The target was the YbjN domain-containing protein from Erythrobacter.

Target sequence: MRWTLMLAGAAALALGGGAAQAQSADTLQVFTRADFERALVDAGATITSTDRTDPRIDFTFEGEVQADGLLLACEEDATLKNCYGSSILATFTADDGTTDEQIKDAINTYNYNENFGRAYVDPDGVISVRMYIISDGGITRENYSRQIGLWFASVVDFFGYLYPESGE

Starting binder sequence: LDTPNKPFSEMTPDELRELDRAVEEYQRRRSGHPPVSGKAGRRARRAFRARNGGMNANELFAAMLAA

Folding the sequences together gives this model.
């Protein structure tokens, strides 16, 4: 009887690990600015914007990588409440001597290899990496910040395609 | 910024194209920082890889799925 209770307790504790996974889910049906800022910080960003009347959210990640976010499809544009999407964007300046062919090759390599964003040259010639994340159908807070973190990693990968390190 | 005030699933293809154009112009026009330099990007990549055991984005995603 004594060892039977111990075995039952151990089995229940082992199975309880699966229940802990479910407890991390908060489901968002829409985004607020606070939701987006929280997801950015949870992914490892530092918010750098100070003017909250500007709907753009400036942030950094990896210490020096500057990016911005924008809430999309908001029920009230002036308040940025109840938004159905978010856009995150990083832009880059090529080093002197970087050719258009080098840039095009890096963009093609990024788009072929990466699953968490897209790279392009915009109409003004600016090298860009972007991702949208939408709330349609619901998204957990954990999934929201995980996708942002994967985008951060993909942006870091892009620098390697454009400027490979020696021995890489 | 003036985008459709409804869920993405309720937008027409034309509305989605207009939204994307408006977002691109707004973010580009209102840039608060210079673009990231190649030097800054290389430093960030080196630090990131040292911290993450040399993993790239897809390797990190695979590690998340195995957890």
């Amino acid at each position: 009887m004594r060892w039977t209770l111990m075995l039952a307790g151990a089995a229940a504790l082992a199975l309880g690990g699966g229940a802990a996974q479910a407890q991390s889910a908060d489901t968002l049906q829409v985004f607020t600015r606070a939701d987006f800022e929280r997801a950015l910080v949870d992914a490892g960003a530092t918010i750098t914007s100070t003017d909250r009347t500007d709907p753009r959210i400036d942030f950094t990640f990896e210490g020096e990588v500057q990016a911005d976010g924008l809430l999309l499809a908001c029920e009230e544009d002036a308040t940025l409440k109840n938004c159905y999407g978010s856009s995150i964007l990083a832009t880059f300046t090529a080093d002197d001597g970087t050719t258009d062919e080098q840039i095009k090759d890096a963009i093609n390599t990024y788009n072929y290899n990466e699953n968490f964003g897209r790279a392009y040259v915009d109409p003004d010639g600016v090298i860009s990496v972007r991702m949208y994340i939408i709330s349609d159908g619901g998204i957990t807070r954990e999934n929201y910040s995980r996708q942002i973190g994967l985008w951060f990693a993909s942006v870091v990968d892009f620098f390697g395609y454009l400027y490979p390190e020696s021995g890489e | 910024l003036d985008t459709p005030n409804k869920p993405f699933s309720e937008m027409t293809p034309d509305e989605l194209r207009e939204l994307d154009r408006a977002v691109e112009e707004y973010q580009r026009r209102r840039s608060g920082h210079p673009p990231v330099s190649g030097k800054a990007g290389r430093r960030a990549r080196r630090a990131f890889r040292a911290r993450n055991g040399g993993m790239n984005a897809n390797e990190l995603f695979a590690a998340m799925l195995a957890a």

Nothing was measured experimentally; all structures and binding effects are computational predictions.

## Trial 1: P7Y

P7Y seemed to leave predicted affinity intact. In this binder loop, tyrosine kept proline's contact with target Y84 and also reached D136. Hydrogen bonds rearranged around nearby binder N5, possibly offsetting any gain. The starting design remained the reference.

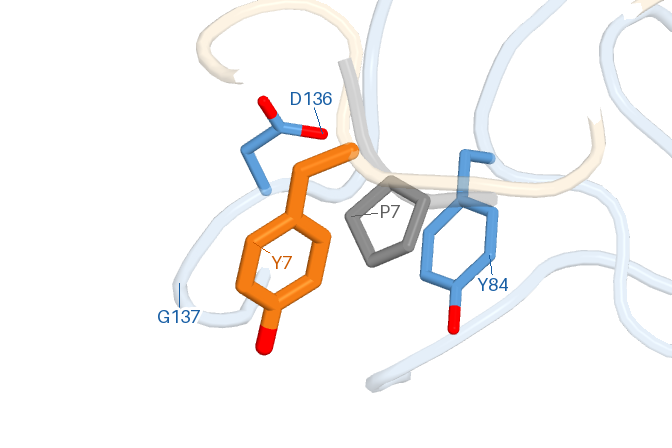
P7Y, with the old side chain gray, the new one orange, and target Y84, D136 and G137 blue. In every panel, a dashed line is a polar contact in that particular model; some don't hold up in repeat predictions, and the text doesn't count them.

## Trial 2: A57R

With A57R, the complex was predicted to be about as stable as before. In binder helix 3, alanine had rested against target A153 and S154, its backbone hydrogen-bonded to D157. Arginine only grazed target L150, A153 and D157, forming no salt bridge, and was not kept.

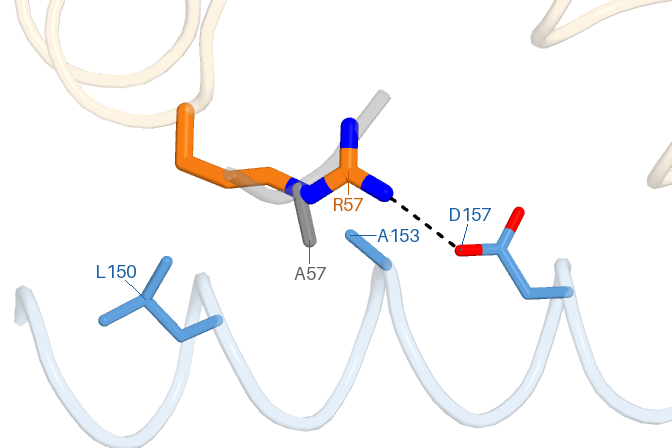
A57R near target L150, A153 and D157, with the old binder overlaid on the new pose.

## Trial 3: P34F

For P34F, the prediction was that binding improved. The loop proline had only brushed target Q66. Phenylalanine lay against target E64, V65, F92 and F159, and its backbone hydrogen-bonded to those of T91 and T93. Covering this largely hydrophobic patch while pairing with the strand probably outweighed the contacts lost by binder H33 and P35. This variant became the reference.

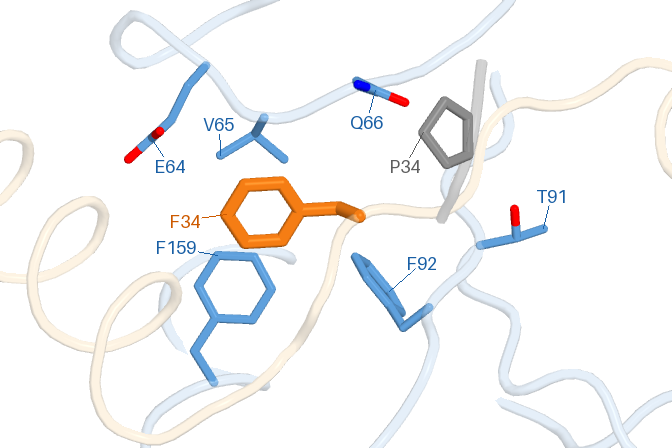
P34F among target E64, V65, Q66, T91, F92 and F159, with the old binder overlaid on the new pose.

## Trial 4: R51K

The R51K variant probably bound worse, according to the prediction. Both residues formed a salt bridge from binder helix 2 to target E62, so the local contacts did not explain the drop. Elsewhere, binder E24 lost a hydrogen bond to target Y120. Arginine stayed.

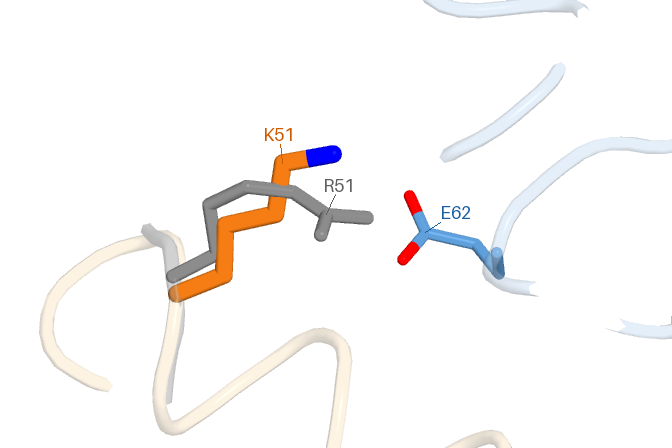
R51K beside target E62.

## Trial 5: S37Y

The S37Y variant was expected to bind far more weakly than the reference. The loop serine had scarcely met target D95 and Y163, whereas tyrosine pressed against both and A94. Binder V36 lost its backbone hydrogen bond to target Y163, suggesting that the bulky ring disturbed the loop. The substitution was dropped.

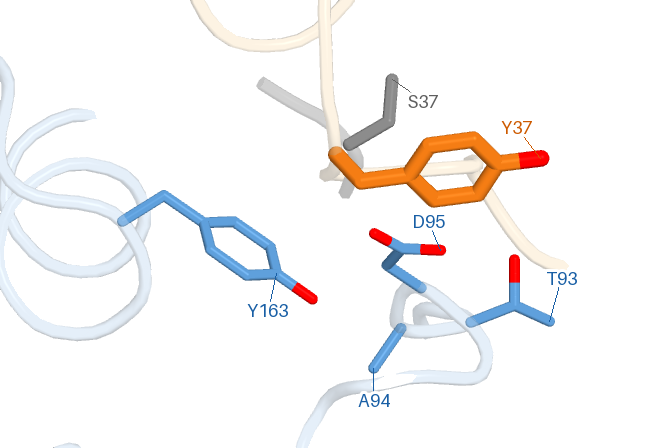
S37Y with target T93, A94, D95 and Y163.

## Trial 6: S37W

S37W seemed to diminish predicted affinity. Tryptophan contacted target A94 and hydrogen-bonded to D95, while binder R28 lost its salt bridge to target D122. Both aromatic replacements added contact yet fared worse, so this position may favor a small residue. Serine was retained.

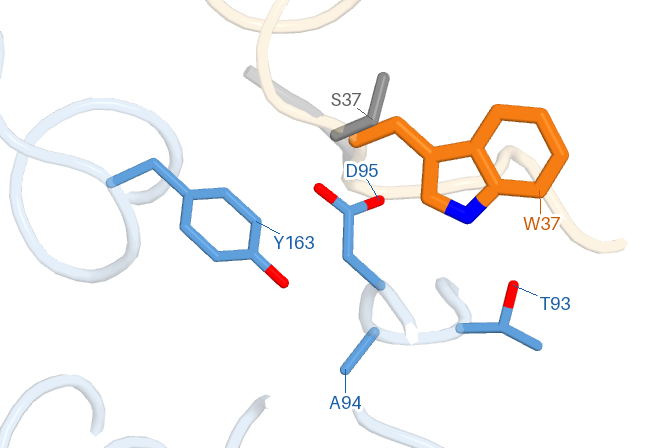
S37W with target T93, A94, D95 and Y163.

## Trial 7: K6M

Once the binder acquired K6M, the modelled complex was less stable. Lysine and methionine alike made only glancing contact from the loop to target A73 and Y84, leaving the result unexplained. The reference was unchanged.

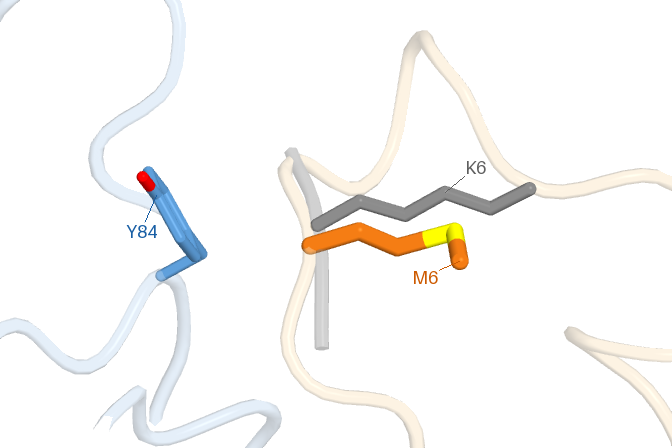
K6M near target Y84.

## Trial 8: Q27R

For Q27R, computed binding worsened. From binder helix 1, glutamine had hydrogen-bonded to target D68, S87 and R130 and touched L70 and L89. Arginine formed a salt bridge with D68 and kept L89, but gave up the rest. An amide both donates and accepts hydrogen bonds, which probably suited this network better. Glutamine stayed.

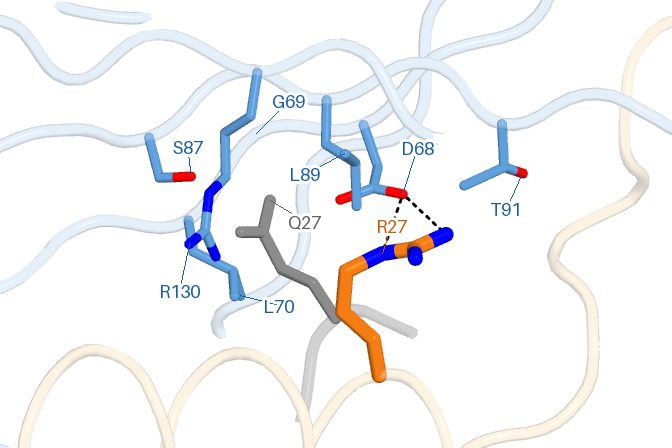
Q27R among target D68, G69, L70, S87, L89, T91 and R130.

## Trial 9: R42T and F61A

The variant with R42T and F61A probably bound worse, as modelled. In binder helix 2, threonine retained little of arginine's contact with target E165. In helix 3, alanine still met target F116 and L150, but offered less hydrophobic surface than phenylalanine. Either substitution could have been responsible, and neither was kept.

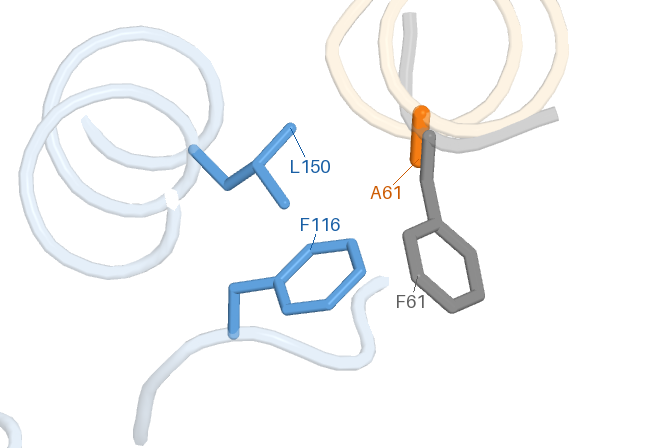
F61A against target F116 and L150.

## Trial 10: P7I

The P7I variant was expected to bind more weakly than the reference. Isoleucine kept the loop's contact with target Y84 and added D136. Tyrosine had done the same without penalty in the starting design, so these contacts did not account for the loss. Proline remained.

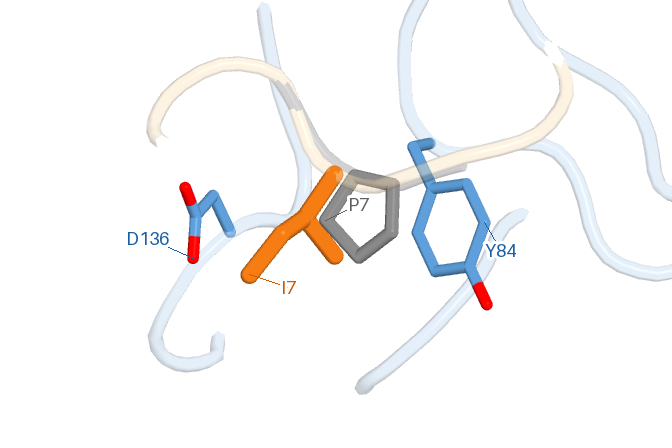
P7I beside target Y84 and D136.

## Trial 11: R28V

R28V appeared to lower predicted affinity. Arginine in binder helix 1 had formed salt bridges with target D122 and D124, while the short, neutral valine merely skimmed L89 and R130. Losing the charge pairing was the likely cost, and valine was discarded.

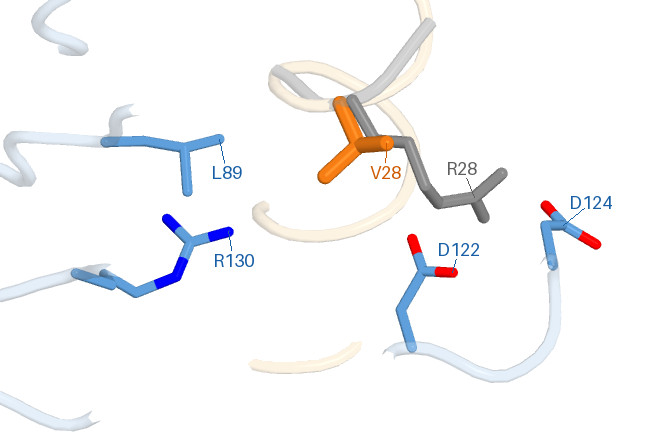
R28V with target L89, D122, D124 and R130.

## Trial 12: G32P and R51K

With G32P and R51K together, the complex was predicted to be about as stable as before. Proline preserved the loop's backbone hydrogen bond to target T91 and added contact with Q66, while lysine maintained the salt bridge to target E62. Since R51K alone had been unfavorable, G32P apparently compensated, perhaps by stiffening the loop. The pair was not carried forward.

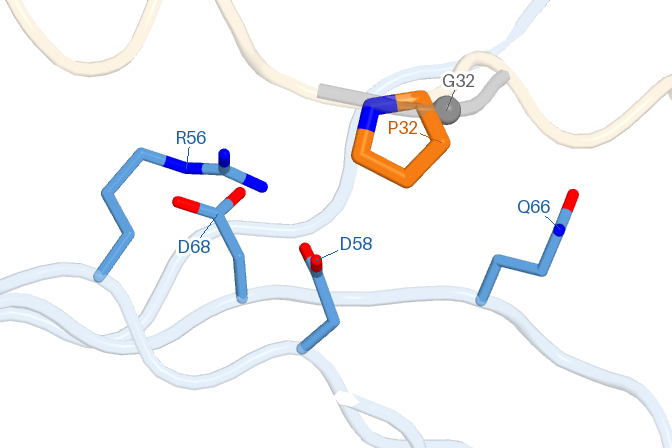
G32P near target R56, D58, Q66 and D68.

## Trial 13: R28Y

The predicted consequence of R28Y was poorer binding. Tyrosine touched target D124 but could not replace arginine's salt bridges, and binder Q27 and S31 lost hydrogen bonds too. As with valine, this suggested that the acidic patch preferred a positive partner. Arginine was retained.

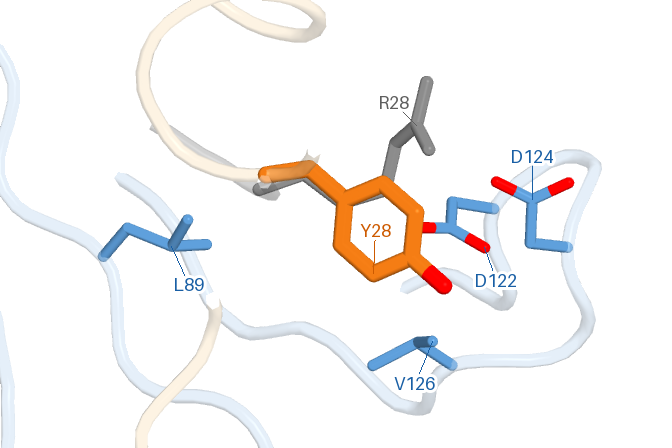
R28Y with target L89, D122, D124 and V126.

## Trial 14: F8S

The F8S variant probably bound worse, going by the computation. The loop phenylalanine had nestled among target L72, A73, Y84, G85 and I134. Serine kept the backbone hydrogen bond to target D136 and bonded through its side chain too, but this apparently could not replace hydrophobic burial. The reference stood.

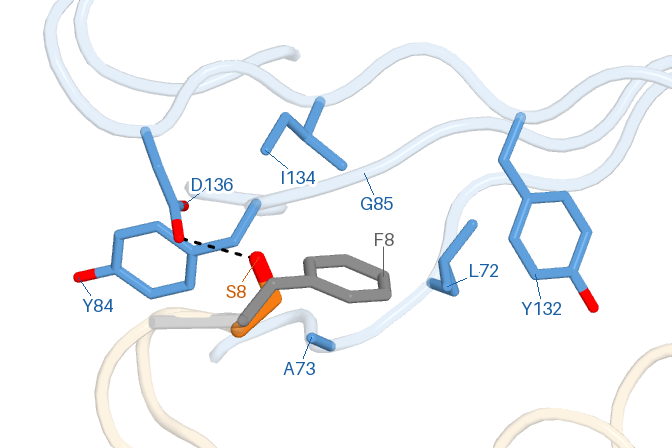
F8S among target L72, A73, Y84, G85, Y132, I134 and D136.

## Trial 15: G32P and F48E

The variant with G32P and F48E was expected to bind more tightly than the reference. Proline kept the loop's backbone hydrogen bond to target T91, and neighboring binder H33 gained contact with target T93 and V126. In helix 2, glutamate still touched target E62 and V156 but exchanged A153 for F152. Trial 12 hinted that proline helped, though neither substitution was tested alone. Both entered the new reference.

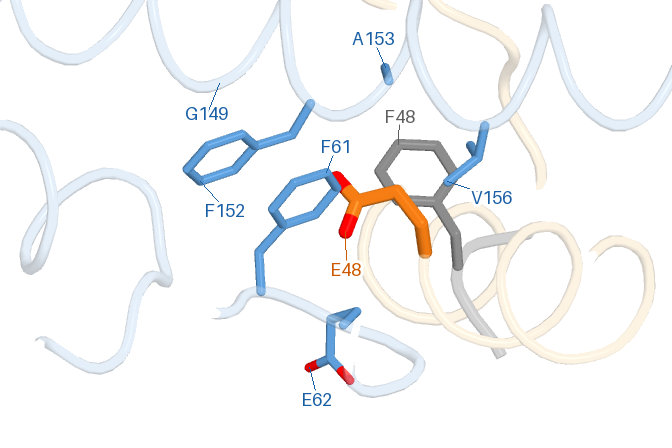
F48E among target F61, E62, G149, F152, A153 and V156.

## Trial 16: R51G and A57V

R51G with A57V seemed to diminish predicted affinity greatly. In binder helix 2, glycine lost arginine's contact with target E62 and its hydrogen bond to the backbone of A43. In helix 3, valine still met target A153 but lost S154 and the backbone hydrogen bond to D157. The effects could not be separated, and both substitutions were dropped.

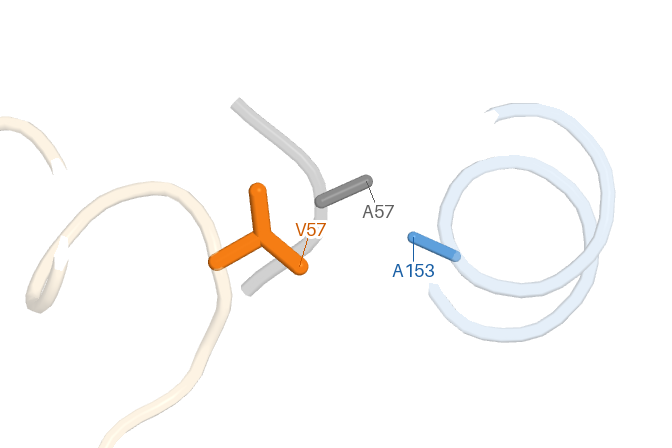
A57V beside target A153, with the old binder overlaid on the new pose.

## Trial 17: V23L

With V23L, the modelled complex was far less stable. Valine in binder helix 1 had fitted against target L70, L72 and Y132; leucine kept these and reached S87. Binder Y26 lost contact with target R56, and binder H33 with target T93. The larger side chain may have shifted the helix, though the contacts hardly explained so large a drop. Valine stayed.

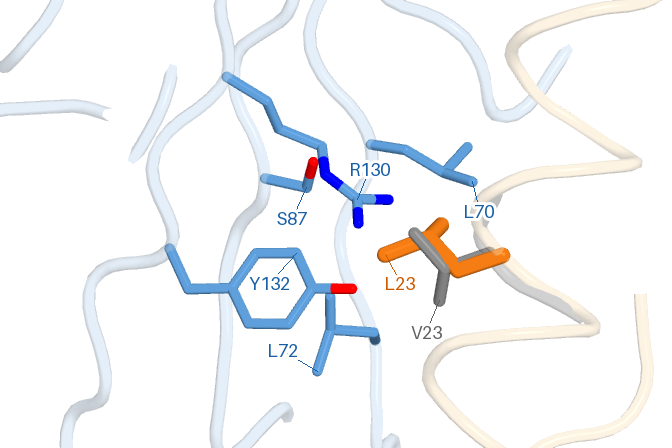
V23L among target L70, L72, S87, R130 and Y132.

## Final design and target preferences

The best design carried G32P, P34F and F48E. It was predicted to bind far better than the start, and its interface was modelled with confidence.

Final binder sequence: LDTPNKPFSEMTPDELRELDRAVEEYQRRRSPHFPVSGKAGRRARRAERARNGGMNANELFAAMLAA

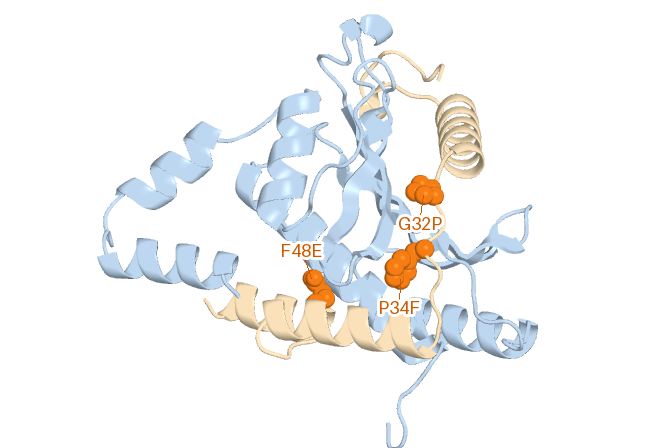
The final complex, with the target pale blue, the binder pale orange and side chains that differ from the start as orange spheres.

The predictions favored aromatic anchors in the binder's loops: F8 against target L72, Y84 and I134, and F34 against target V65, F92 and F159, with backbone pairing to T91 and T93. In helix 1 they favored a compact valine at 23, a hydrogen-bonding glutamine at 27, and a positive arginine at 28 facing target D122 and D124. Binder P32 and E48 were favored as a pair, and arginine was preferred to lysine at 51. Binder R42, A57 and F61 also looked worth keeping, although the losses there came only from paired substitutions.

The predictions argued against bulky aromatics at binder position 37, leucine at 23, methionine at 6 and isoleucine at 7, and against removing the ring at 8, the amide at 27 or the charge at 28. Extra contact alone was a poor guide to predicted affinity for this target.